The starting design was an antibody Fv modelled against a largely helical face of an HPt domain-containing protein from Bermanella. Its heavy-chain loops lay over a mostly hydrophobic patch, while its light-chain loops met a more charged stretch alongside. The structures and effects described here all came from computational prediction and scoring, and none was confirmed by experiment.

Target sequence: MSDWPSQLPGLDINQALTQLGGKKNLYLRLMGMFMDGHAQDAEHIRAAANNQDWTSVYEINHALKGVTGNIAATDLYQLCVALDAKLKQENHDVAEELDQMPGAMAQLLESVETVKNLPAE

Starting design: VH: EVQLVESGGGLVQPGGSLRLSCAASGFTFDSYYMHWVRQAPGKGLEWVASISLLLDKTYYADSVKGRFTISADTSKNTAYLQMNSLRAEDTAVYYCARDSGEYGPFEPGPMAYWGQGTLVTVSS VL: DIQMTQSPSSLSASVGDRVTITCRASQDIFNRLAWYQQKPGKAPKLLIYSATTLQSGVPSRFSGSRSGTDFTLTISSLQPEDFATYYCQQLWFDDTPTTFGQGTKVEIK

Predicted complex (target, then binder):
């Protein structure tokens, strides 16, 4: 039996596995999808905001919120939730969220790489 | 080409059961939400149930919760709707639909592909 | 639950007319709204999603707009093949399940 850590920096593995019915292979699949499609999202959100393309900021962030919620990437998820709430109200005073996203993303990417190297059952 | 073909409709008495099937082809079956939508004769569209095979999650309209079960078999590329404790108000054409995928695999989006529908009549 | 109220319930128009159908959400749904066309005996066909984005293959005479919780489908110059019933749909928004409007029947004069 492989014992996984319950959490890593920015990642609540126990919460994610509970939400996924304990399915480690599904969790690893979601991690792969995150790495393939979302690893650059903090940069893309900033670029869209700099162009005042608030529709793109919303859609990129909303997709990131979905995947981070499903993998229990709690720190980045909470930033996505805050940004999402502001954008739904057409509040574009979002510098606080955008400034924190790169650090939260970098932390998460290291933790995801660690999980990908864990043995699956 | 995406194709969806419903089957299993028919006449059933109140309290009875039916299982509808939606045979799918032309796409990676476990990568999209699948939906059931019904339409009573002369009435509008009503969402019934949805499934994400990726997330292993199911969703139901309040009107069918506890009576209907959505499921799927990836080896057959087929979604199902098990309908129990049928009532007269369940009489409708039942459509299956595939999600567009435009909002990614974690958020259901619009229903871009539809089958032809199968008629369920619940009458004594 | 979110209620979607369409108006009018039916209308008659001539080929070439500009037709406008409205849909009001009972609460904020941002841009998570779709429009469908349904002809008698056929399955619905997706026209517009995200309130304003035209589905691939849909003629450019169809357009959508949003103002708050009010959504509009416009057909700029009605064609004979546009005789149909139109439905709006609130897409999944947060934890709120999807719902459809009651429909608008467009008849040719």
């Amino acid at each position: 039996m492989s014992d996984w850590p319950s959490q890593l920096p920015g990642l609540d593995i126990n919460q994610a596995l509970t939400q996924l019915g304990g399915k480690k292979n599904l969790y690893l699949r979601l991690m792969g999808m995150f790495m393939d499609g979302h690893a650059q999202d903090a940069e893309h959100i900033r670029a869209a905001a700099n162009n005042q393309d608030w529709t793109s900021v919303y859609e990129i962030n909303h997709a990131l919120k979905g995947v981070t919620g499903n993998i229990a990437a709690t720190d980045l998820y909470q930033l996505c939730v805050a940004l999402d709430a502001k954008l739904k109200q057409e509040n574009h005073d979002v510098a606080e969220e955008l400034d924190q996203m790169p650090g939260a993303m970098a932390q998460l990417l290291e933790s995801v790489e660690t999980v990908k190297n864990l043995p699956a059952e | 080409e995406v194709q969806l073909v419903e089957s299993g409709g028919g006449l059933v008495q109140p309290g009875g059961s039916l299982r509808l099937s939606c045979a799918a082809s032309g796409f990676t079956f476990d990568s999209y939400y699948m939906h059931w939508v019904r339409q009573a004769p002369g009435k509008g569209l009503e969402w019934v149930a949805s499934i994400s095979l990726l997330l292993d999650k199911t969703y139901y309209a309040d009107s069918v919760k506890g009576r209907f079960t959505i499921s799927a078999d990836t080896s057959k590329n087929t979604a199902y709707l098990q309908m129990n404790s049928l009532r007269a108000e369940d009489t409708a054409v039942y459509y299956c639909a595939r999600d567009s995928g435009e909002y990614g695999p974690f958020e259901p989006g619009p229903m871009a592909y539809w089958g032809q529908g199968t008629l369920v009549t619940v009458s004594s | 639950d979110i209620q979607m109220t369409q108006s009018p319930s039916s209308l008659s128009a001539s080929v070439g007319d500009r037709v406008t159908i409205t849909c009001r959400a009972s609460q904020d749904i941002f841009n998570r709204l779709a429009w469908y066309q349904q002809k008698p005996g056929k399955a619905p066909k997706l026209l517009i999603y995200s309130a304003t984005t035209l589905q691939s293959g849909v003629p450019s005479r169809f357009s959508g707009s949003r103002s708050g919780t009010d959504f509009t489908l416009t057909i700029s110059s009605l064609q004979p093949e546009d005789f149909a019933t139109y439905y709006c749909q609130q897409l999944w928004f947060d934890d709120t399940p999807t719902t459809f409007g009651q429909g608008t029947k467009v008849e040719i004069k």

Residues are numbered sequentially along each chain. Heavy-chain Leu54, Leu55, Pro105 and Phe106 covered the patch around target Leu30, Met33 and Val67, with heavy-chain Asp30 and Asp56 pairing with target Arg29 and Lys23. Light-chain Phe30 rested on target Tyr58, light-chain Asn31 and Arg32 engaged target Glu59, and light-chain Phe93 and Asp94 met target Lys88.

The first step, light-chain D94A in CDR-L3, was predicted to diminish binding sharply. Asp94 had formed a salt bridge with target Lys88 while sitting close to the like-charged target Asp84. Alanine removed both interactions and the complex could no longer be placed reliably, suggesting that the attraction outweighed the repulsion.

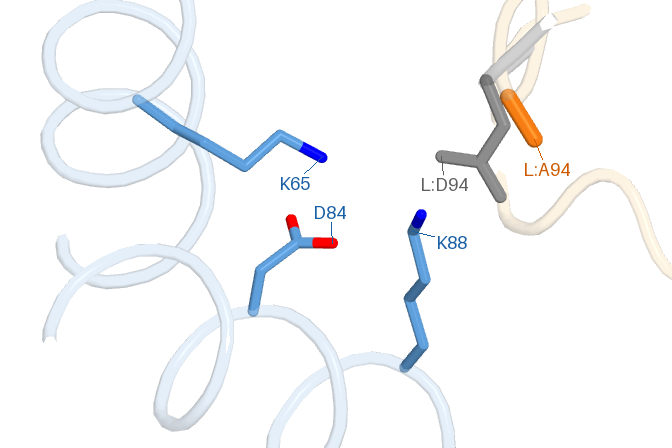
Light-chain D94A, with the old side chain in gray, the new one in orange and target Lys65, Asp84 and Lys88 in blue. Each close-up shows one of several predicted models, with close polar atoms joined by dashes; the text goes by what most predictions agree on, which may be fewer bonds.

Heavy-chain L54K/L55F with light-chain N31Y/S50T gave a large predicted loss and no dependable pose. The two CDR-H2 leucines had shared target Leu30, Asn31 had hydrogen-bonded to target Glu59, and Ser50 had grazed it. A lysine beside target Arg29 and Met33 was plausibly unwelcome, but the four substitutions could not be separated.

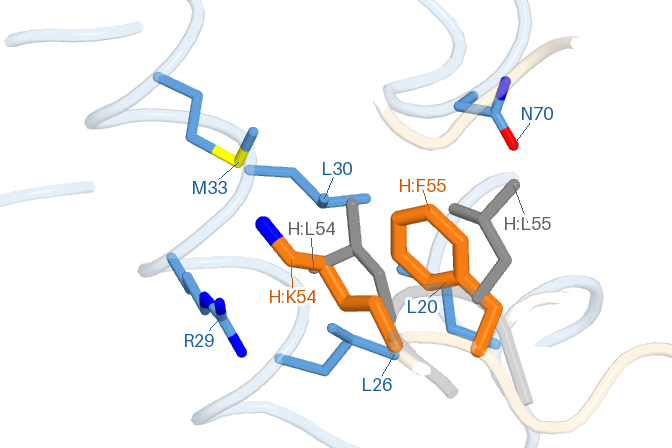
Heavy-chain L54K/L55F laid onto the parent pose, with target residues including Arg29, Leu30, Met33 and Asn70.

Light-chain F93Y left the modelled interface essentially level, and the parent sequence was kept. Tyrosine lay against target Lys88 as phenylalanine had, so the ring appeared to matter more than the added hydroxyl. Light-chain Asp94 was no longer close to target Asp84, with no evident benefit.

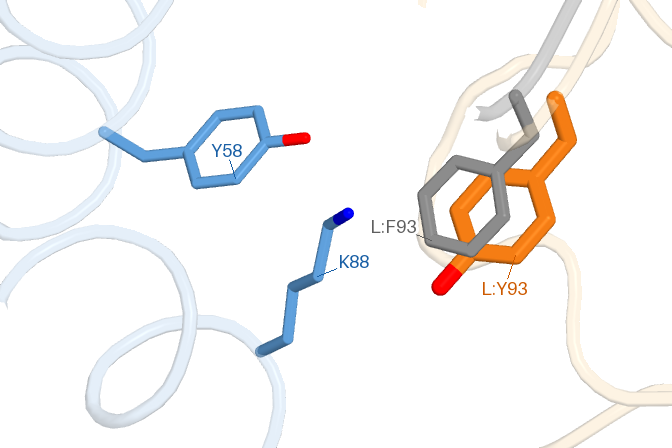
Light-chain F93Y with target Tyr58 and Lys88.

With heavy-chain L55F and light-chain F30W/F93Y/D94S, the modelled interface deteriorated severely and no clear docking emerged. The set enlarged the side chains facing target Leu30 and Tyr58 and removed the charge paired with target Lys88. That last change echoed D94A, although the larger rings may also have contributed.

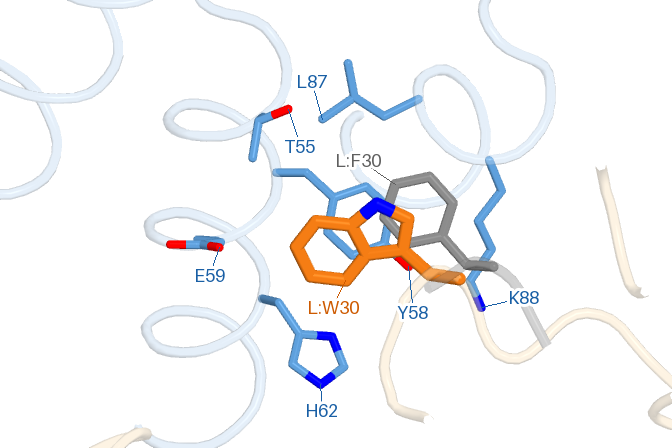
Light-chain F30W with target residues including Tyr58, Leu87 and Lys88.

Light-chain F30G in CDR-L1 proved inferior by the score. With no ring to lay on target Tyr58, the antibody adopted a different pose, in which Gly30 only brushed target Thr18, Gln19 and Gly21. The ring had probably helped fix the original orientation.

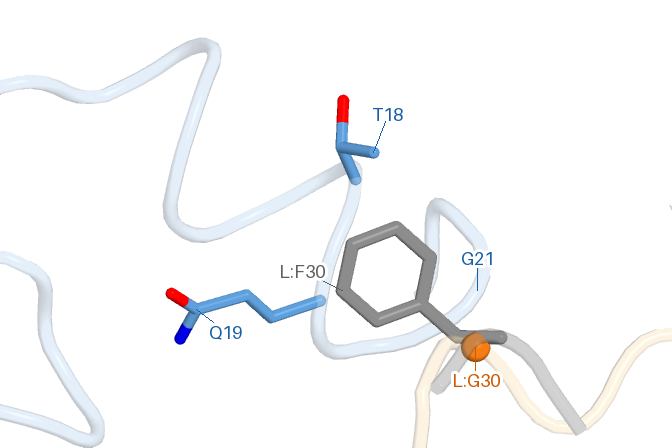
Light-chain F30G, with the parent binder laid onto the new pose, beside target Thr18, Gln19 and Gly21.

At the same position, light-chain F30L produced a large predicted loss. Leucine kept the hydrophobic character but yielded no trustworthy pose, implying that target Tyr58 was better matched by a flat ring. The contacts did not explain why leucine fared worse than glycine.

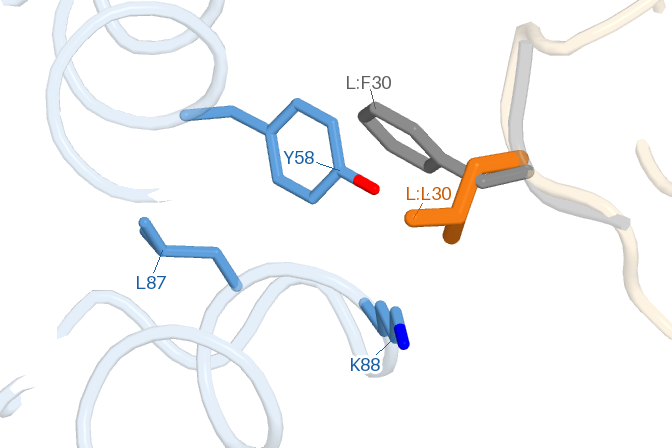
Light-chain F30L laid onto the parent pose, with target Tyr58, Leu87 and Lys88.

Heavy-chain F106L in CDR-H3 was predicted to diminish binding greatly. Phenylalanine had spanned target Leu30, Gly66, Val67 and Asn70, whereas leucine reached only Met33 and Val67, and heavy-chain Leu55 also came away from target Asn70. A glycine leaves a shallow hollow on a helix, which the broad ring presumably filled better.

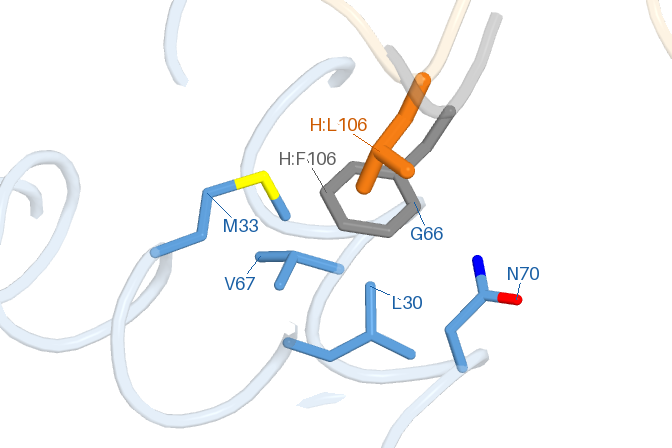
Heavy-chain F106L with target Leu30, Met33, Gly66, Val67 and Asn70.

Combining heavy-chain F106Y/E107T with light-chain F30N/N31R made the design far inferior by the score, and its placement became uncertain. These substitutions brought a hydroxyl to the hydrophobic patch, replaced the hydrogen-bonding partners of target His62 and Glu59, and took the ring off target Tyr58. Any of them might have been costly.

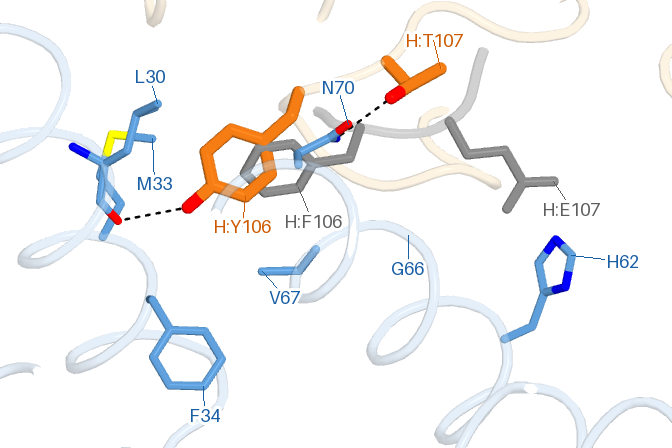
Heavy-chain F106Y/E107T with target residues including Leu30, His62, Gly66 and Val67.

Heavy-chain S31K in CDR-H1 made no appreciable difference to the score and was not adopted. Serine and lysine both merely skimmed target Arg29, so the position was probably too peripheral for the added charge to matter.

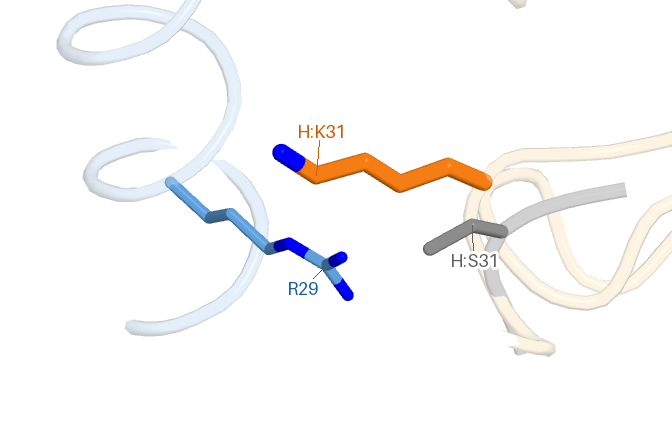
Heavy-chain S31K with target Arg29.

Heavy-chain F29L/E102K/E107Y with light-chain F30Y brought a predicted gain and became the parent sequence. Heavy-chain Tyr107 exchanged the glutamate's hydrogen bond to target His62 for packing across His62, Lys65 and Gly66. Light-chain Tyr30 kept target Tyr58 and extended to Leu87 and Lys88. Heavy-chain positions 29 and 102 made no consistent contact before or after.

Nearby, heavy-chain Tyr103 settled on target Glu59 and His62, and light-chain Arg32 moved onto target Tyr58. Light-chain Asn31 and Arg32 gave up their polar bonds to target Glu59, and heavy-chain Leu55 left target Asn70. Broader aromatic packing seemed to outweigh those losses, though this step alone could not apportion the credit.

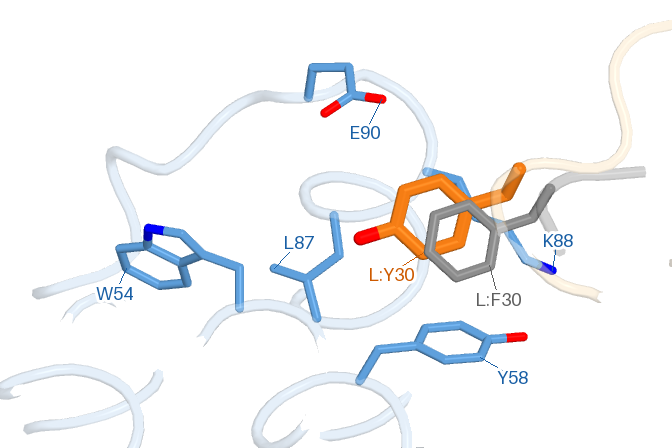
Light-chain F30Y with target residues including Tyr58, Leu87 and Lys88.

The reversion, heavy-chain Y107E, was predicted to diminish binding. Glutamate scarcely reached target His62, and the light-chain bonds to target Glu59 returned, while heavy-chain Tyr103 lost target His62, light-chain Tyr30 lost target Leu87 and light-chain Arg32 lost target Tyr58. This isolated Tyr107 as a contributor and suggested that it also organized its neighbours.

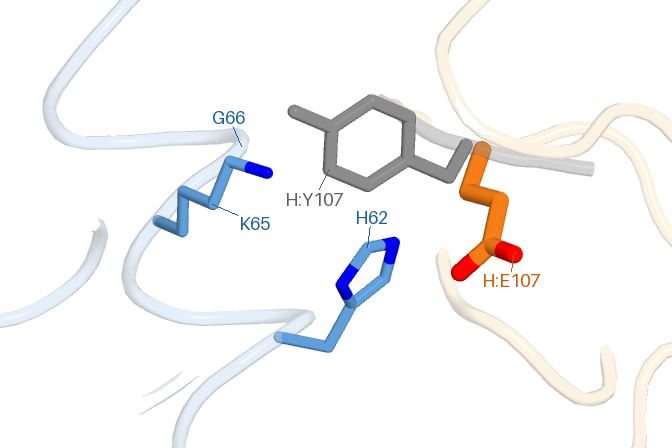
Heavy-chain Y107E with target His62, Lys65 and Gly66.

Heavy-chain Y107T caused a steep predicted loss. Threonine still packed against target His62 but missed Lys65 and Gly66, and heavy-chain Tyr103 again lost target His62. Renewed packing of heavy-chain Leu55 on target Leu30 and Asn70 did not compensate. Like glutamate, threonine apparently lacked the breadth to cover this stretch of helix.

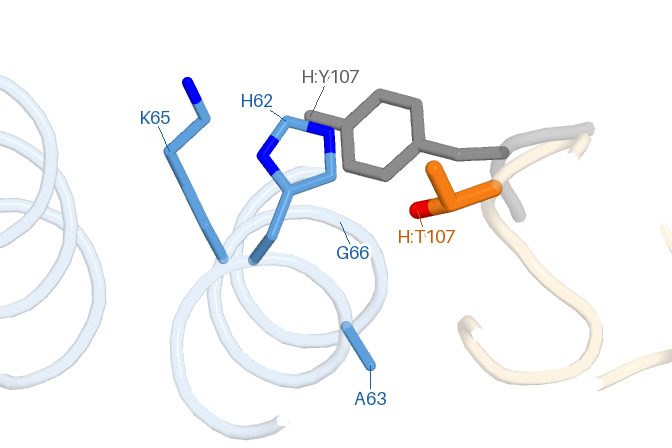
Heavy-chain Y107T with target His62, Ala63, Lys65 and Gly66.

For heavy-chain Y107R with light-chain D28N/T52Y/F93K, the modelled interface deteriorated drastically, leaving no credible pose. Asp28 and Thr52 had only grazed target Lys88 and Thr55. The other two substitutions put positive charges where rings had lain against target Lys65 and Lys88, making repulsion a reasonable but unisolated explanation.

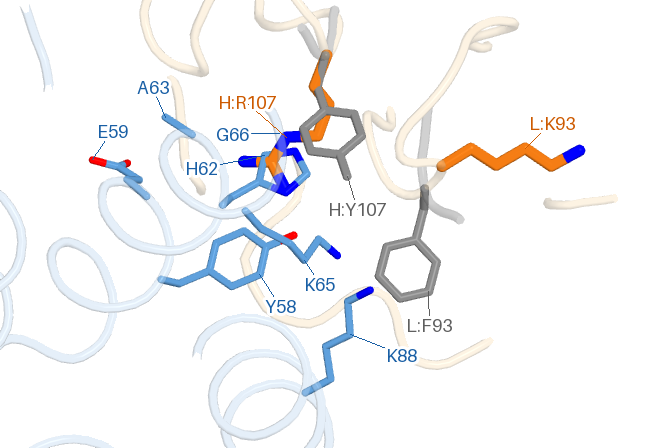
Heavy-chain Y107R and light-chain F93K laid onto the parent pose, with target residues including His62, Lys65 and Lys88.

Light-chain Y30W was far inferior by the score. Tyrosine had fitted among target Tyr58, Leu87 and Lys88, but with tryptophan the prediction settled on no reliable arrangement. Together with the glycine and leucine variants, this suggested a site sized for a single aromatic ring.

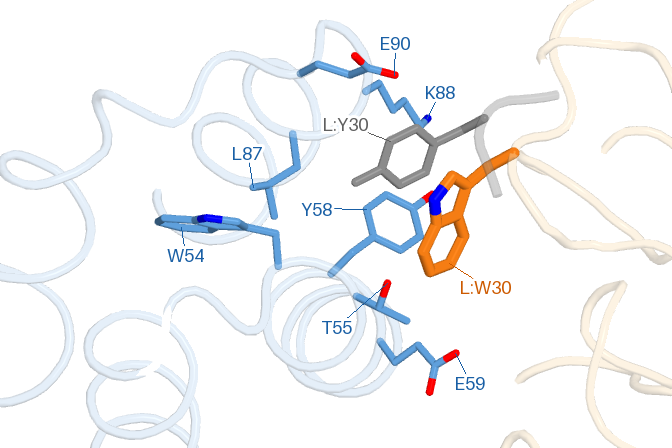
Light-chain Y30W with target residues including Tyr58, Leu87 and Lys88.

Heavy-chain D30L in CDR-H1 was predicted to boost binding and was carried forward. The salt bridge to target Arg29 gave way to a glancing contact. Heavy-chain Leu54 shifted from target Leu30 and Met33 to Leu26, while heavy-chain Lys102 packed against target Glu59 and heavy-chain Tyr103 hydrogen-bonded to it. The benefit probably came from this resettling, since the new leucine itself contacted so little.

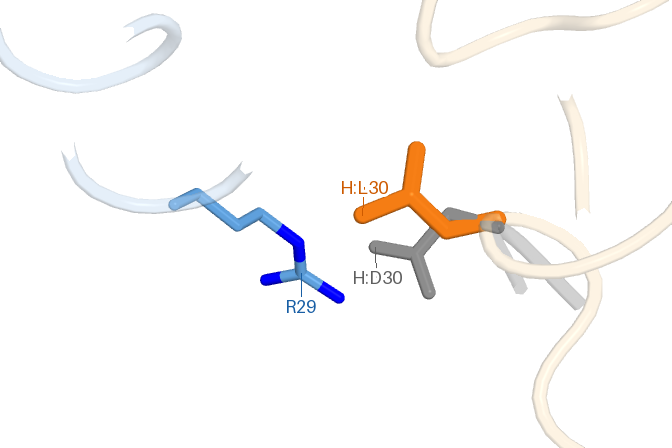
Heavy-chain D30L with target Arg29.

Light-chain D28E in CDR-L1 resulted in a predicted loss. Aspartate had lightly touched target Lys88, whereas the longer glutamate brought its charge near target Glu90. Heavy-chain Lys102 and Tyr103 both lost target Glu59. New hydrogen bonds, from heavy-chain Lys57 to target Asn70 and from light-chain Tyr30 to the backbone of target Leu87, evidently did not offset the likely repulsion and the lost contacts.

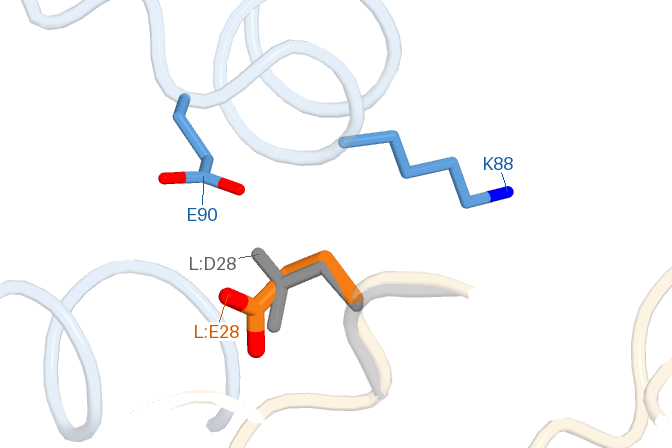
Light-chain D28E, with the parent binder laid onto the new pose, beside target Lys88 and Glu90.

With heavy-chain K57Y in CDR-H2, the modelled interface improved, and the substitution was kept. Lysine had been only marginally in contact with target Asn70, and tyrosine formed a hydrogen bond to it. The stiffer side chain may have presented its polar group more steadily without disturbing other contacts.

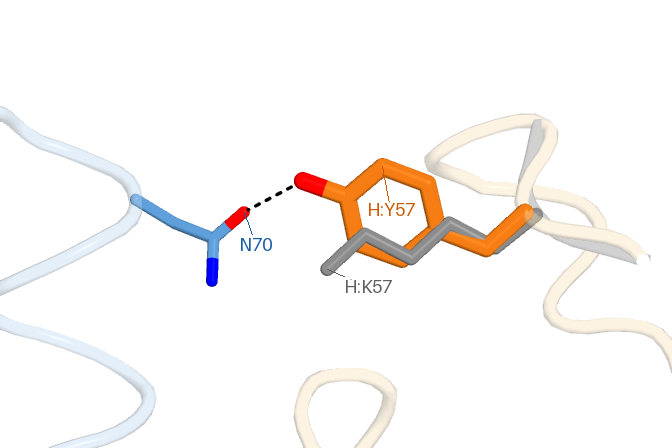
Heavy-chain K57Y with target Asn70.

That variant was the best of the run, carrying heavy-chain F29L/D30L/K57Y/E102K/E107Y and light-chain F30Y. It was far superior to the start by the score, and its interface was predicted with confidence.

Final design: VH: EVQLVESGGGLVQPGGSLRLSCAASGFTLLSYYMHWVRQAPGKGLEWVASISLLLDYTYYADSVKGRFTISADTSKNTAYLQMNSLRAEDTAVYYCARDSGKYGPFYPGPMAYWGQGTLVTVSS VL: DIQMTQSPSSLSASVGDRVTITCRASQDIYNRLAWYQQKPGKAPKLLIYSATTLQSGVPSRFSGSRSGTDFTLTISSLQPEDFATYYCQQLWFDDTPTTFGQGTKVEIK

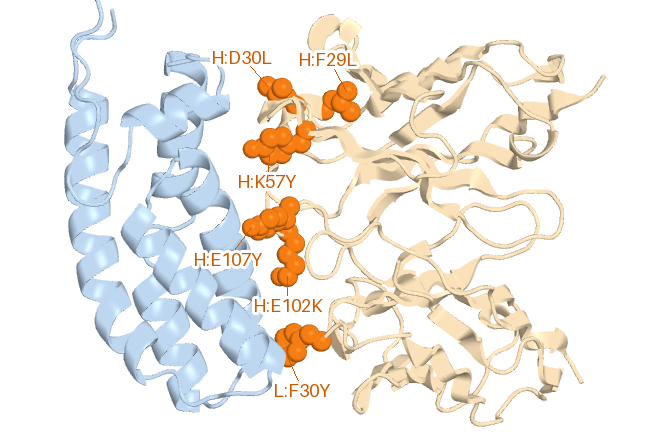
The whole final complex, with the target in pale blue, the binder in pale orange and side chains that differ from the start as orange spheres.

For this target, the predictions favored aromatic rings laid across the helical surface: phenylalanine at heavy-chain 106 over target Leu30, Met33, Gly66 and Val67, tyrosine at heavy-chain 107 over target His62, Lys65 and Gly66, and a single ring, tyrosine in the best design, at light-chain 30 against target Tyr58. Target Lys88 was well served by aspartate at light-chain 94 and either phenylalanine or tyrosine at light-chain 93. Tyrosines at heavy-chain 57 and 103 supplied hydrogen bonds to target Asn70 and Glu59, while the salt bridge from heavy-chain 30 to target Arg29 was dispensable, leucine scoring better there. The predictions disfavored replacing the three central rings with smaller side chains, enlarging light-chain 30 to tryptophan, removing the acid at light-chain 94, and extending a negative charge toward target Glu90.